# Editing a minibinder against ribosome hibernation promoting factor

A histidine near the start of a helix marked one end of the site on this target, the ribosome hibernation promoting factor from Desulfovibrionaceae. Beyond it lay two tyrosines, flanked by lysines and arginines on one helix and acidic residues on another. The starting design was a minibinder of 64 residues that laid two helices across this surface.

Target sequence, possibly one domain of the protein: MNIAFTFKNFEASDHLKKYARRRMEKMGRFFGKASGLEVGVVLTVDKFRHRCEVTIAGEGLHLSASEQSSDMYAAIDLVVDKVEAQIKKHVSRVKEQRRQARNANVDVFTYNLEADPDEEPTVVGTERFAPKPLHLDEALMQLESIGSEFLVFINAETDRVNVVYRRRIGGYAVIDPVL

Starting binder sequence: PTRADRLVDRAEQGVLDIADLVHELVDTGIFSKENQERLKQLAYGLLGAMENLAKIHKEEKAKQ

Modelled complex:
């Protein structure tokens, strides 16, 4: 992980630089492969406003966050918390996409809608099929033709599993899990 | 480096380690939001005190 600092409108103490570096390095542990990351940190002081802006790029990742506070250590912490939340969300999406990509067959789960409303939902059946490659416009046409609520397909332009569905409020939406 | 230099470095490292531990305590999730903020404010106060210590040390070195 390569960390570059920029200080605007103030002279940063060595202590502040060390604190910021430690916080950024600990944040990097959520990536698993932090060695290929470029981290830009901009610290700015304007009267009582202390701003920390962080940009992270590399390893298929691009994140940015900005926070400000009356205390620079607090601004750094707020940015780190924000970036960590974004990292955790990104990692969860990547893991789910890799599992879905490896299993091109998609199971369809059926809930028992005839059950007592107070009963916990259960899976009453499993359907297995191999999704086929389609362009998005083809998938929309097939969804209309079949009359289903949704269609699971392999997006021919990305080779990722997508789901297209009819929105209750009108129109269509695409779920595109990204690795 | 002088003995004073090494002691100031040790103090700085200790303060940074305490700040790390405060973050770990907050991350356990057992503290209320109010008390999480109180813990963070204690850490920020300690970090500020360390900055003053480092400033005093730097001023004394500049006289030599």
């Amino acid at each position: 992980m390569n960390i570059a600092f920029t200080f605007k409108n103030f002279e940063a103490s060595d202590h502040l630089k060390k604190y910021a570096r430690r916080r950024m390095e600990k944040m990097g542990r959520f990536f698993g492969k932090a060695s290929g990351l470029e981290v830009g940190v901009v610290l700015t002081v304007d009267k009582f406003r202390h701003r920390c802006e962080v940009t992270i790029a590399g390893e298929g990742l691009h994140l940015s966050a900005s926070e400000q506070s009356s205390d620079m250590y607090a601004a750094i912490d707020l940015v780190v918390d924000k970036v960590e939340a974004q990292i955790k969300k990104h990692v969860s999406r990547v893991k789910e996409q890799r599992r879905q990509a490896r299993n091109a067959n998609v199971d369809v789960f059926t809930y028992n809608l005839e059950a007592d409303p107070d009963e916990e939902p259960t899976v009453v059946g499993t359907e297995r099929f191999a999704p086929k490659p389609l362009h998005l416009d083809e998938a929309l046409m097939q969804l209309e033709s079949i009359g289903s609520e949704f269609l699971v397909f392999i997006n021919a332009e990305t080779d990722r599993v997508n789901v297209v569905y009819r929105r209750r409020i009108g129109g269509y939406a695409v779920i595109d899990p990204v690795l | 480096p002088t003995r004073a230099d090494r002691l100031v470095d040790r103090a700085e490292q200790g303060v940074l380690d305490i700040a790390d531990l405060v973050h770990e305590l907050v991350d356990t999730g057992i503290f209320s939001k109010e008390n999480q903020e109180r813990l963070k404010q204690l850490a920020y106060g300690l970090l500020g005190a360390m900055e003053n210590l480092a400033k005093i040390h730097k001023e004394e070195k500049a006289k030599q």

All structures and binding effects here were model predictions, and experiments might show something different. A script chose the edits and applied each set to the running best, which at first was the starting design.

## Glu12 to Lys

With the running best as reference, predicted affinity decreased after binder Glu12 was changed to Lys. On the first helix, the glutamate had hydrogen-bonded to target His15 and formed a salt bridge with target Lys18, resting against both. The variant could not be placed reliably, so its contacts were unknown. Reversing the charge plausibly turned the attraction to Lys18 into repulsion, and Glu12 stayed.

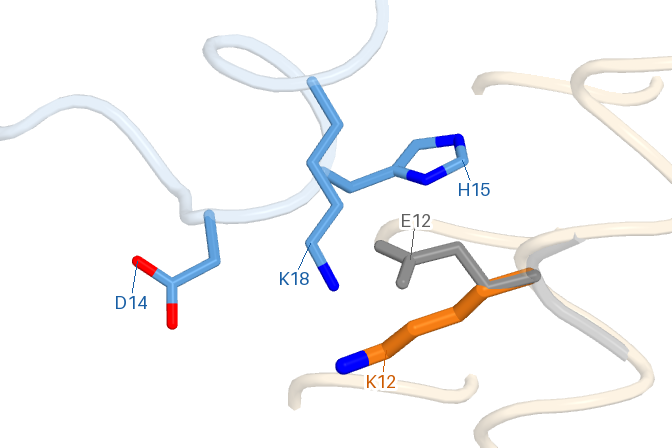
Binder Glu12 to Lys, laid onto the earlier pose near target Asp14, His15 and Lys18, with the old side chain gray, the new one orange and target residues blue. Throughout, dashed lines are the polar contacts of just the one model drawn; only those that persist from model to model count as bonds in the text.

## Glu51 to His

Binder Glu51 to His, compared with the running best, was predicted to reduce affinity for the target. From the second helix, Glu51 had made hydrogen bonds to target Ser13 and Tyr73 while lying against His15 and Tyr73. No dependable arrangement emerged with histidine. A carboxylate is well suited to accepting bonds from serine and tyrosine hydroxyls, and a shorter, mostly neutral ring may have been unable to do the same job. The edit was dropped.

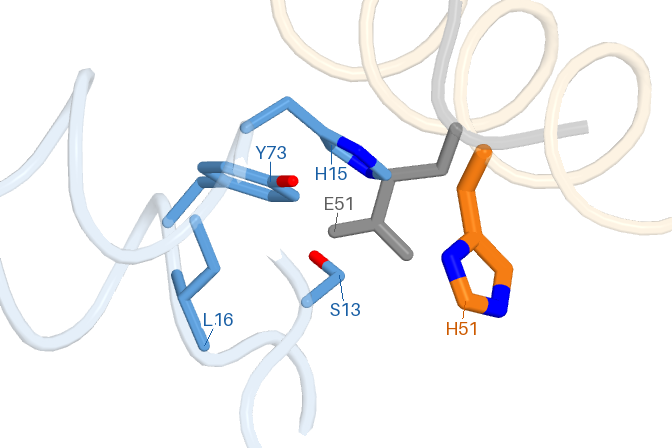
Binder Glu51 to His, with target Ser13, His15, Leu16 and Tyr73.

## Ala54 to Lys

The variant with binder Ala54 changed to Lys probably bound about equally well, according to the prediction. The alanine, on the second helix, had no lasting contact with the target. Lysine brought a positive charge near target Lys18, while binder Glu51 shifted its packing from target Tyr73 to Ser13. A flexible side chain at the rim can turn toward water, which may explain why the like charges cost so little. Ala54 was retained.

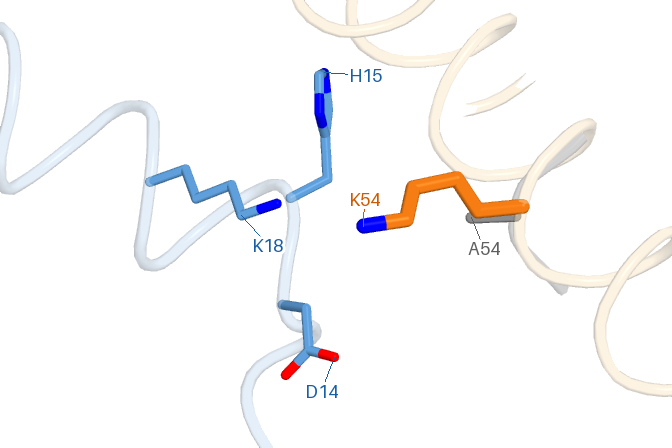
Binder Ala54 to Lys, with target Asp14, His15 and Lys18.

## Asp17 to Ser, Glu24 to Pro, Leu47 to Glu and Glu51 to Ala

Computed affinity fell sharply from the running best when the binder received Asp17 to Ser, Glu24 to Pro, Leu47 to Glu and Glu51 to Ala together. Asp17 had formed a salt bridge with target Arg22, and Glu24 had only grazed target Lys26. Leu47 had nestled against target His15, Tyr19 and Tyr73, close to the hydrogen bonds of Glu51.

The variant had no convincing binding position. It removed polar partners, put a charge where a hydrophobic side chain had met rings, and introduced proline, which disrupts helices. Any of these could have contributed, and none was kept.

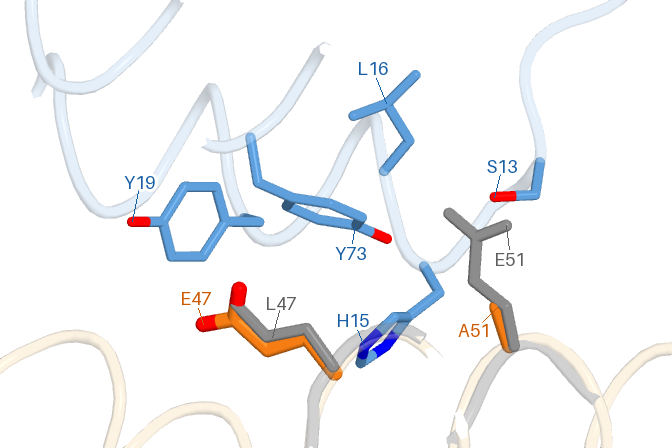
Binder Leu47 to Glu and Glu51 to Ala, laid onto the earlier pose near target Ser13, His15, Tyr19 and Tyr73.

## Leu47 to Phe

Changing binder Leu47 to Phe was predicted to weaken binding relative to the running best. Phenylalanine preserved the hydrophobic character of this second-helix position, yet the model could no longer settle on a bound geometry. The space between target His15, Tyr19 and Tyr73 may have suited a branched leucine better than a broad, rigid ring. Shape apparently mattered along with hydrophobicity, and the leucine remained.

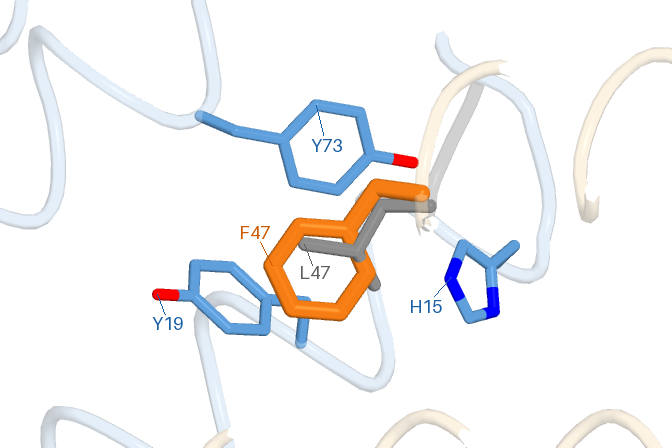
Binder Leu47 to Phe, with target His15, Tyr19 and Tyr73.

## Asp20 to Ile

The binder Asp20 to Ile variant probably bound worse than the running best, as modelled. On the first helix, Asp20 had paired its charge with target Arg22 and leaned against target Lys26. The variant's placement was too uncertain to show new contacts. Isoleucine could offer no salt bridge to this basic patch, which was a likely reason for the loss. The edit was discarded.

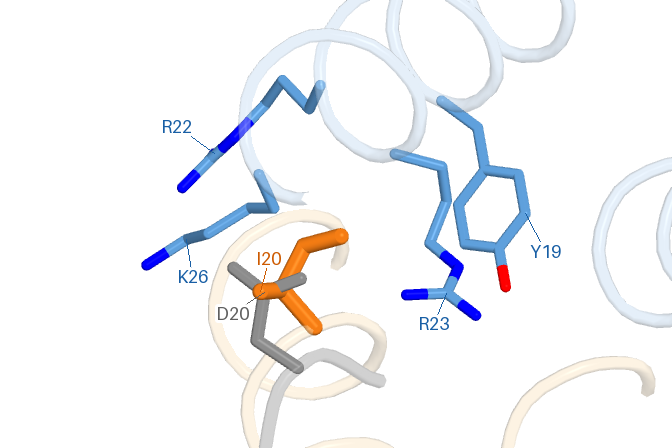
Binder Asp20 to Ile, with target Tyr19, Arg22, Arg23 and Lys26.

## Leu16 to Phe

Predicted affinity increased over the running best after binder Leu16 was changed to Phe. Both side chains, projecting from the first helix, lay against target His15, Lys18, Tyr19 and Arg22. The larger ring may have covered this surface more fully, since the long stems of lysine and arginine, like the neighbouring rings, can pack against an aromatic face.

Other contacts adjusted as well. Binder Asp20 gained a salt bridge with target Lys26, and the backbone of binder Leu47 gained a hydrogen bond to target His15. Binder Glu51 moved its packing from target Tyr73 to Ser13, and binder Glu12 stopped packing against Lys18 while keeping their salt bridge. This variant became the running best.

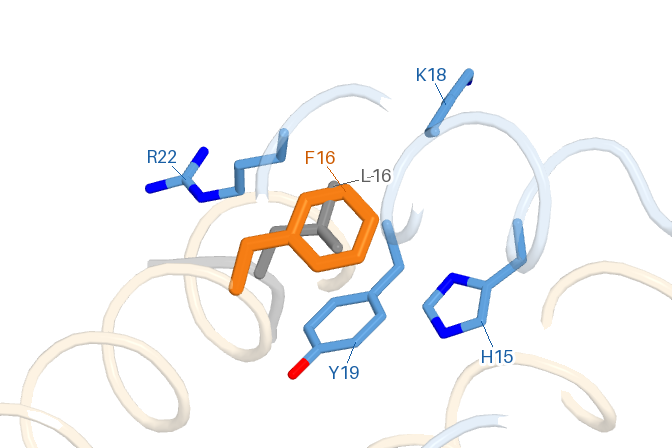
Binder Leu16 to Phe, with target His15, Lys18, Tyr19 and Arg22.

## Gln36 to Glu

Binder Gln36 to Glu was predicted to preserve the affinity of the running best. Neither residue at this second-helix position made a persistent contact with the target, so the added charge presumably had no partner to act on. The edit was not adopted.

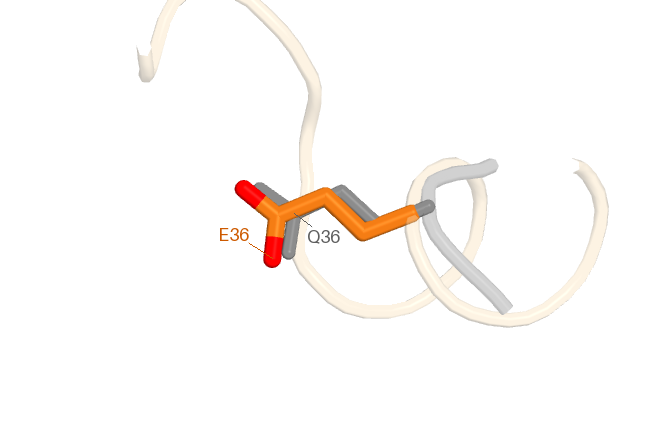
Binder Gln36 to Glu, with no target residue near enough to be drawn.

## Glu51 to Met

The variant with binder Glu51 changed to Met probably bound far worse than the running best, by the model's estimate. The glutamate had been hydrogen-bonded to target Ser13 and Tyr73 and packed against Ser13 and His15. With methionine, no trustworthy complex was found. Methionine has ample reach but is a poor hydrogen-bond partner, so this result and the earlier histidine both suggested that filling the space was not enough. Glu51 stayed.

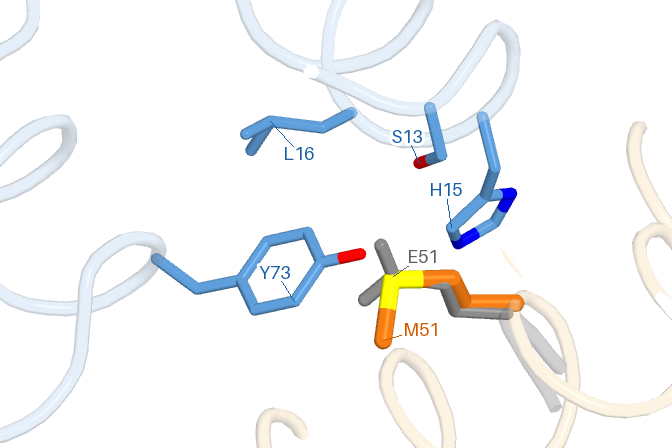
Binder Glu51 to Met, with target Ser13, His15, Leu16 and Tyr73.

## Tyr44 to Trp

Against the running best, modelled affinity rose when binder Tyr44 was changed to Trp. On the second helix, tyrosine had covered target Tyr73, Ala74 and Asp77 and made a hydrogen bond to Asp77. Tryptophan kept all of these, and binder Glu51 regained its packing against Tyr73. The indole offers a wider face while still carrying a hydrogen-bond donor, so it may have improved the fit without sacrificing the polar contact. The running best now carried Phe16 and Trp44.

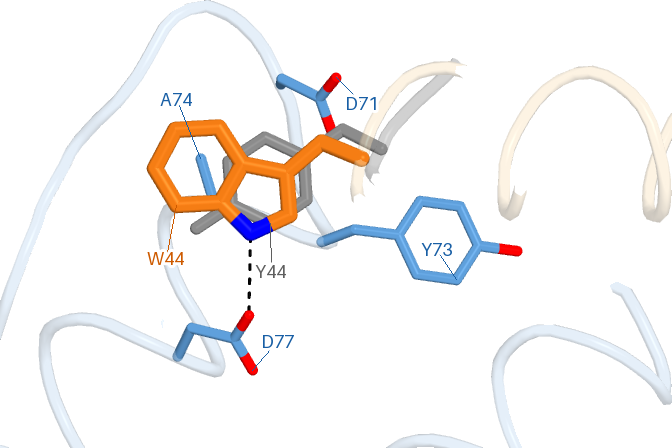
Binder Tyr44 to Trp, with target Asp71, Tyr73, Ala74 and Asp77.

## Gln13 to Glu

Binder Gln13 to Glu was expected to leave affinity about level with the running best. The glutamine, on the first helix, had only brushed target Arg22, whereas glutamate formed a salt bridge with it. That arginine already had binder Asp17 and Asp20 as partners, so another exposed acid may have added little. A new contact did not guarantee a gain, and Gln13 was retained.

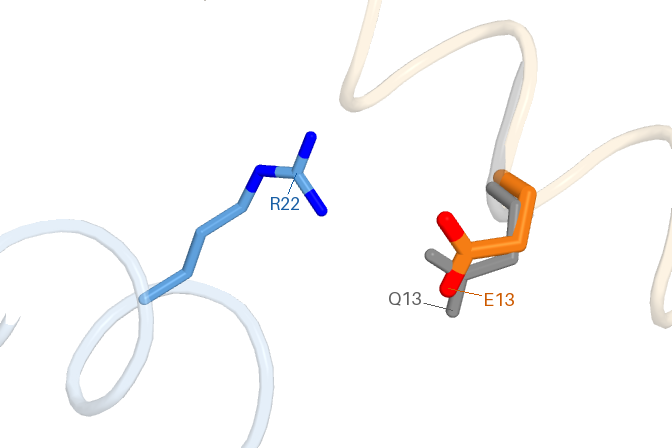
Binder Gln13 to Glu, with target Arg22.

## Pro1 to Met, Ala19 to Ser, Asp27 to Glu and Ile30 to Val

The variant combining binder Pro1 to Met, Ala19 to Ser, Asp27 to Glu and Ile30 to Val probably bound better than the running best, according to the calculation. Loop positions 1 and 30 had no regular contact with the target before or after. On the first helix, Ala19 had scarcely reached target Tyr19, and serine now made a hydrogen bond to it. Glu27 came near the like charge of target Glu84, where Asp27 had made no consistent contact.

The serine's bond was an appealing explanation, but no variant isolated it, so the credit belonged to the group. All four edits entered the running best.

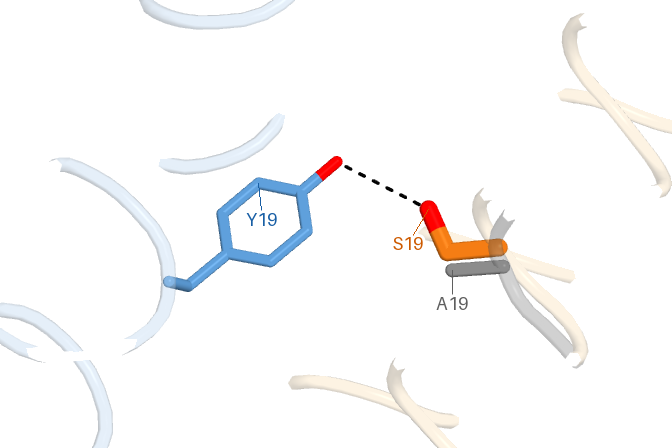
Binder Ala19 to Ser, with target Tyr19.

## His23 to Tyr

Computed affinity dropped steeply from the running best after binder His23 was changed to Tyr. From the first helix, the histidine had been hydrogen-bonding to target Arg23 and Asp77 and resting on Arg23. Tyrosine packed against both and reached target Asp81 with a hydrogen bond, but the original bonds were gone. A compact imidazole can donate at one nitrogen and accept at the other, which may have let it bridge the base and the acid in a way tyrosine could not. His23 was kept.

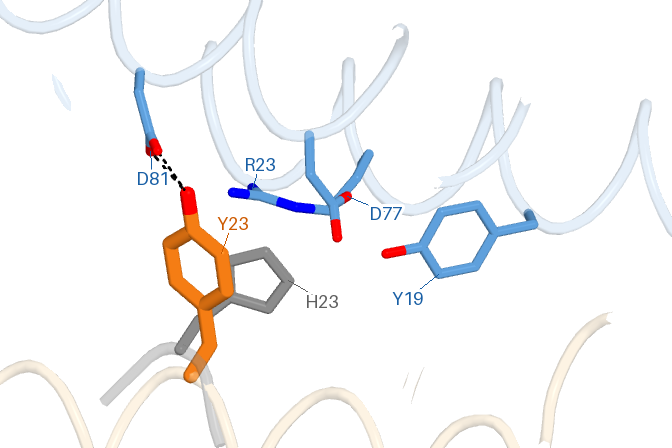
Binder His23 to Tyr, with target Tyr19, Arg23, Asp77 and Asp81.

## Glu51 to Gln

Binder Glu51 to Gln, compared with the running best, was predicted to reduce affinity greatly. The glutamate's hydrogen bonds to target Ser13 and Tyr73, and its packing against those residues and His15, gave way to an unresolved placement. Glutamine has nearly the same shape and can still form hydrogen bonds, but it lacks the charge and swaps an acceptor oxygen for a donor group. Taken with histidine and methionine, it pointed to a need for the carboxylate itself. The edit was rejected.

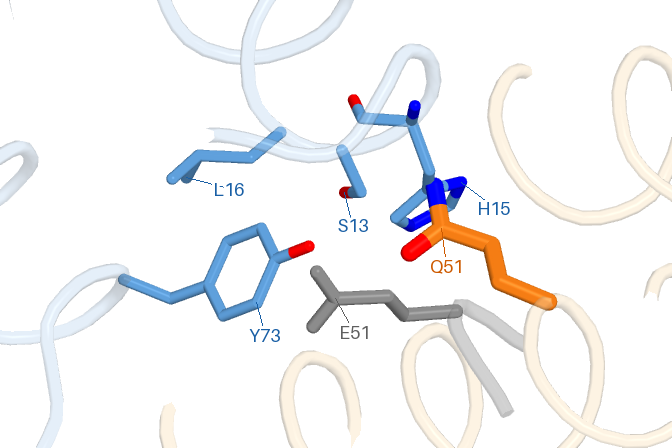
Binder Glu51 to Gln, laid onto the earlier pose near target Ser13, His15, Leu16 and Tyr73.

## Trp44 to Tyr

The variant returning binder Trp44 to Tyr probably bound worse than the running best, in the model's assessment. Tyrosine still lay against target Tyr73, Ala74 and Asp77 and kept the hydrogen bond to Asp77, but binder Ser19 lost its bond to target Tyr19. The larger ring had now been favored in both directions, perhaps because it seated the binder more snugly. Trp44 remained.

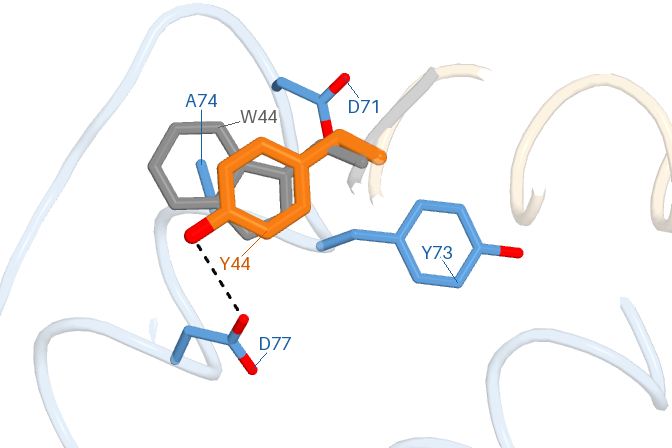
Binder Trp44 to Tyr, with target Asp71, Tyr73, Ala74 and Asp77.

## Glu12 to Arg, Phe16 to His, Asp20 to Ser and Lys40 to Asn

Predicted affinity fell far below the running best following binder Glu12 to Arg, Phe16 to His, Asp20 to Ser and Lys40 to Asn. Glu12 had engaged target His15 and Lys18, Phe16 had covered the adjoining surface, and Asp20 had formed salt bridges with target Arg22 and Lys26. Lys40, initially paired with target Asp81, by now hardly touched it.

The model found no reliable way to seat this variant. Losing acids opposite a basic helix fitted the earlier results at positions 12 and 20, although the separate effects could not be untangled. The set was dropped.

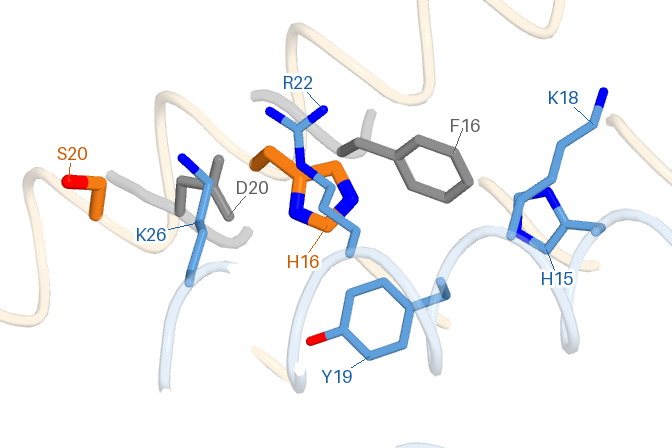
Binder Phe16 to His and Asp20 to Ser, laid onto the earlier pose near target His15, Lys18, Tyr19, Arg22 and Lys26.

## Phe16 to Asp, Asp20 to Asn, His23 to Val and Lys55 to Leu

Together, binder Phe16 to Asp, Asp20 to Asn, His23 to Val and Lys55 to Leu were predicted to weaken binding severely relative to the running best. The edits took away the ring beside target Tyr19, the charge facing target Arg22 and Lys26, and the imidazole linking target Arg23 and Asp77. Lys55, on the second helix, had only skimmed target Ser13. No credible bound arrangement remained to inspect, and no single edit could be blamed. None was carried forward.

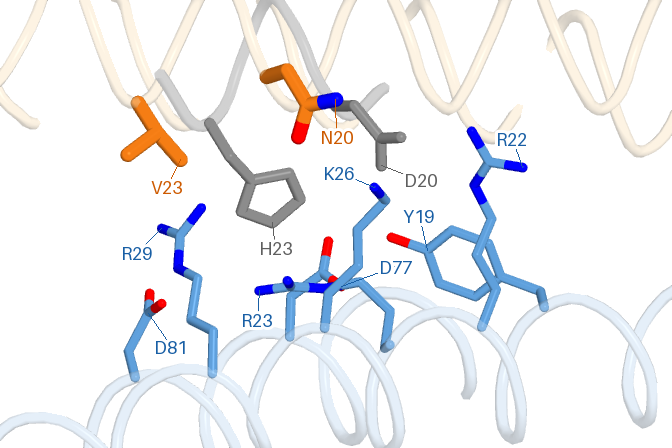
Binder His23 to Val and Asp20 to Asn, laid onto the earlier pose near target Arg22, Arg23, Lys26 and Asp77.

## Ser19 to Tyr

The binder Ser19 to Tyr variant probably bound far worse than the running best, as computed. Serine had made a hydrogen bond to target Tyr19. The new tyrosine both bonded to and packed against target Tyr19 and Asp77, but binder His23 lost its own hydrogen bond to Asp77. The bulky ring may have crowded a space that accommodated alanine or serine, disturbing the histidine's bridge. Ser19 was kept.

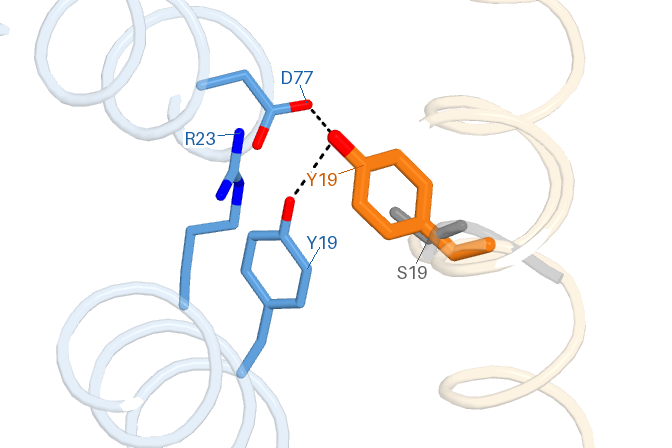
Binder Ser19 to Tyr, with target Tyr19, Arg23 and Asp77.

## The resulting design

The best design overall carried Pro1 to Met, Leu16 to Phe, Ala19 to Ser, Asp27 to Glu, Ile30 to Val and Tyr44 to Trp. It was predicted to bind far better than the starting design, and its interface was modelled with confidence.

Final binder sequence: MTRADRLVDRAEQGVFDISDLVHELVETGVFSKENQERLKQLAWGLLGAMENLAKIHKEEKAKQ

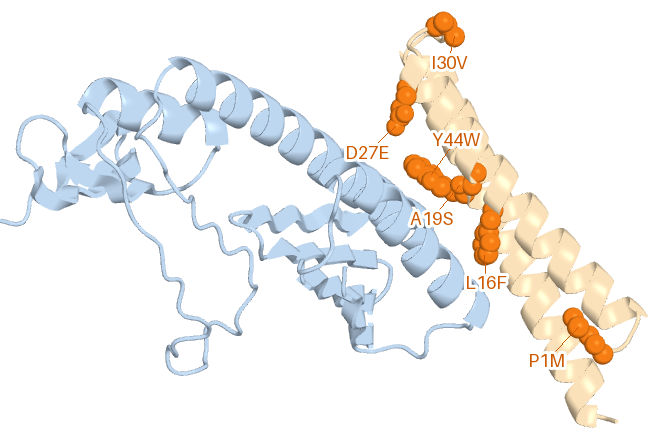
The whole final complex, with the target pale blue, the binder pale orange and side chains that differ from the start as orange spheres.

## What this target wanted from a binder

On the binder's first helix, the predictions favored acids facing the target's basic residues: Glu12 by His15 and Lys18, and Asp20 by Arg22 and Lys26. Binder Asp17 also paired with Arg22 but was never tested alone. Between these acids, Phe16 was preferred to leucine. Position 19 suited a small residue, with serine reaching target Tyr19, and His23 linked target Arg23 and Asp77.

On the second helix, the predictions favored Trp44 over target Tyr73, Ala74 and Asp77, and Leu47 beside target His15, Tyr19 and Tyr73. Position 51 called for glutamate, bonded to target Ser13 and Tyr73, and even glutamine was a poor substitute.

The predictions argued against removing or reversing the charges at binder positions 12, 20 and 51, and against larger rings at 19, 23 and 47. Added charges at peripheral positions 13, 36 and 54 made little difference. Extra bulk helped predicted binding at 16 and 44, where the target's existing partners were preserved and the surrounding hydrogen bonds survived.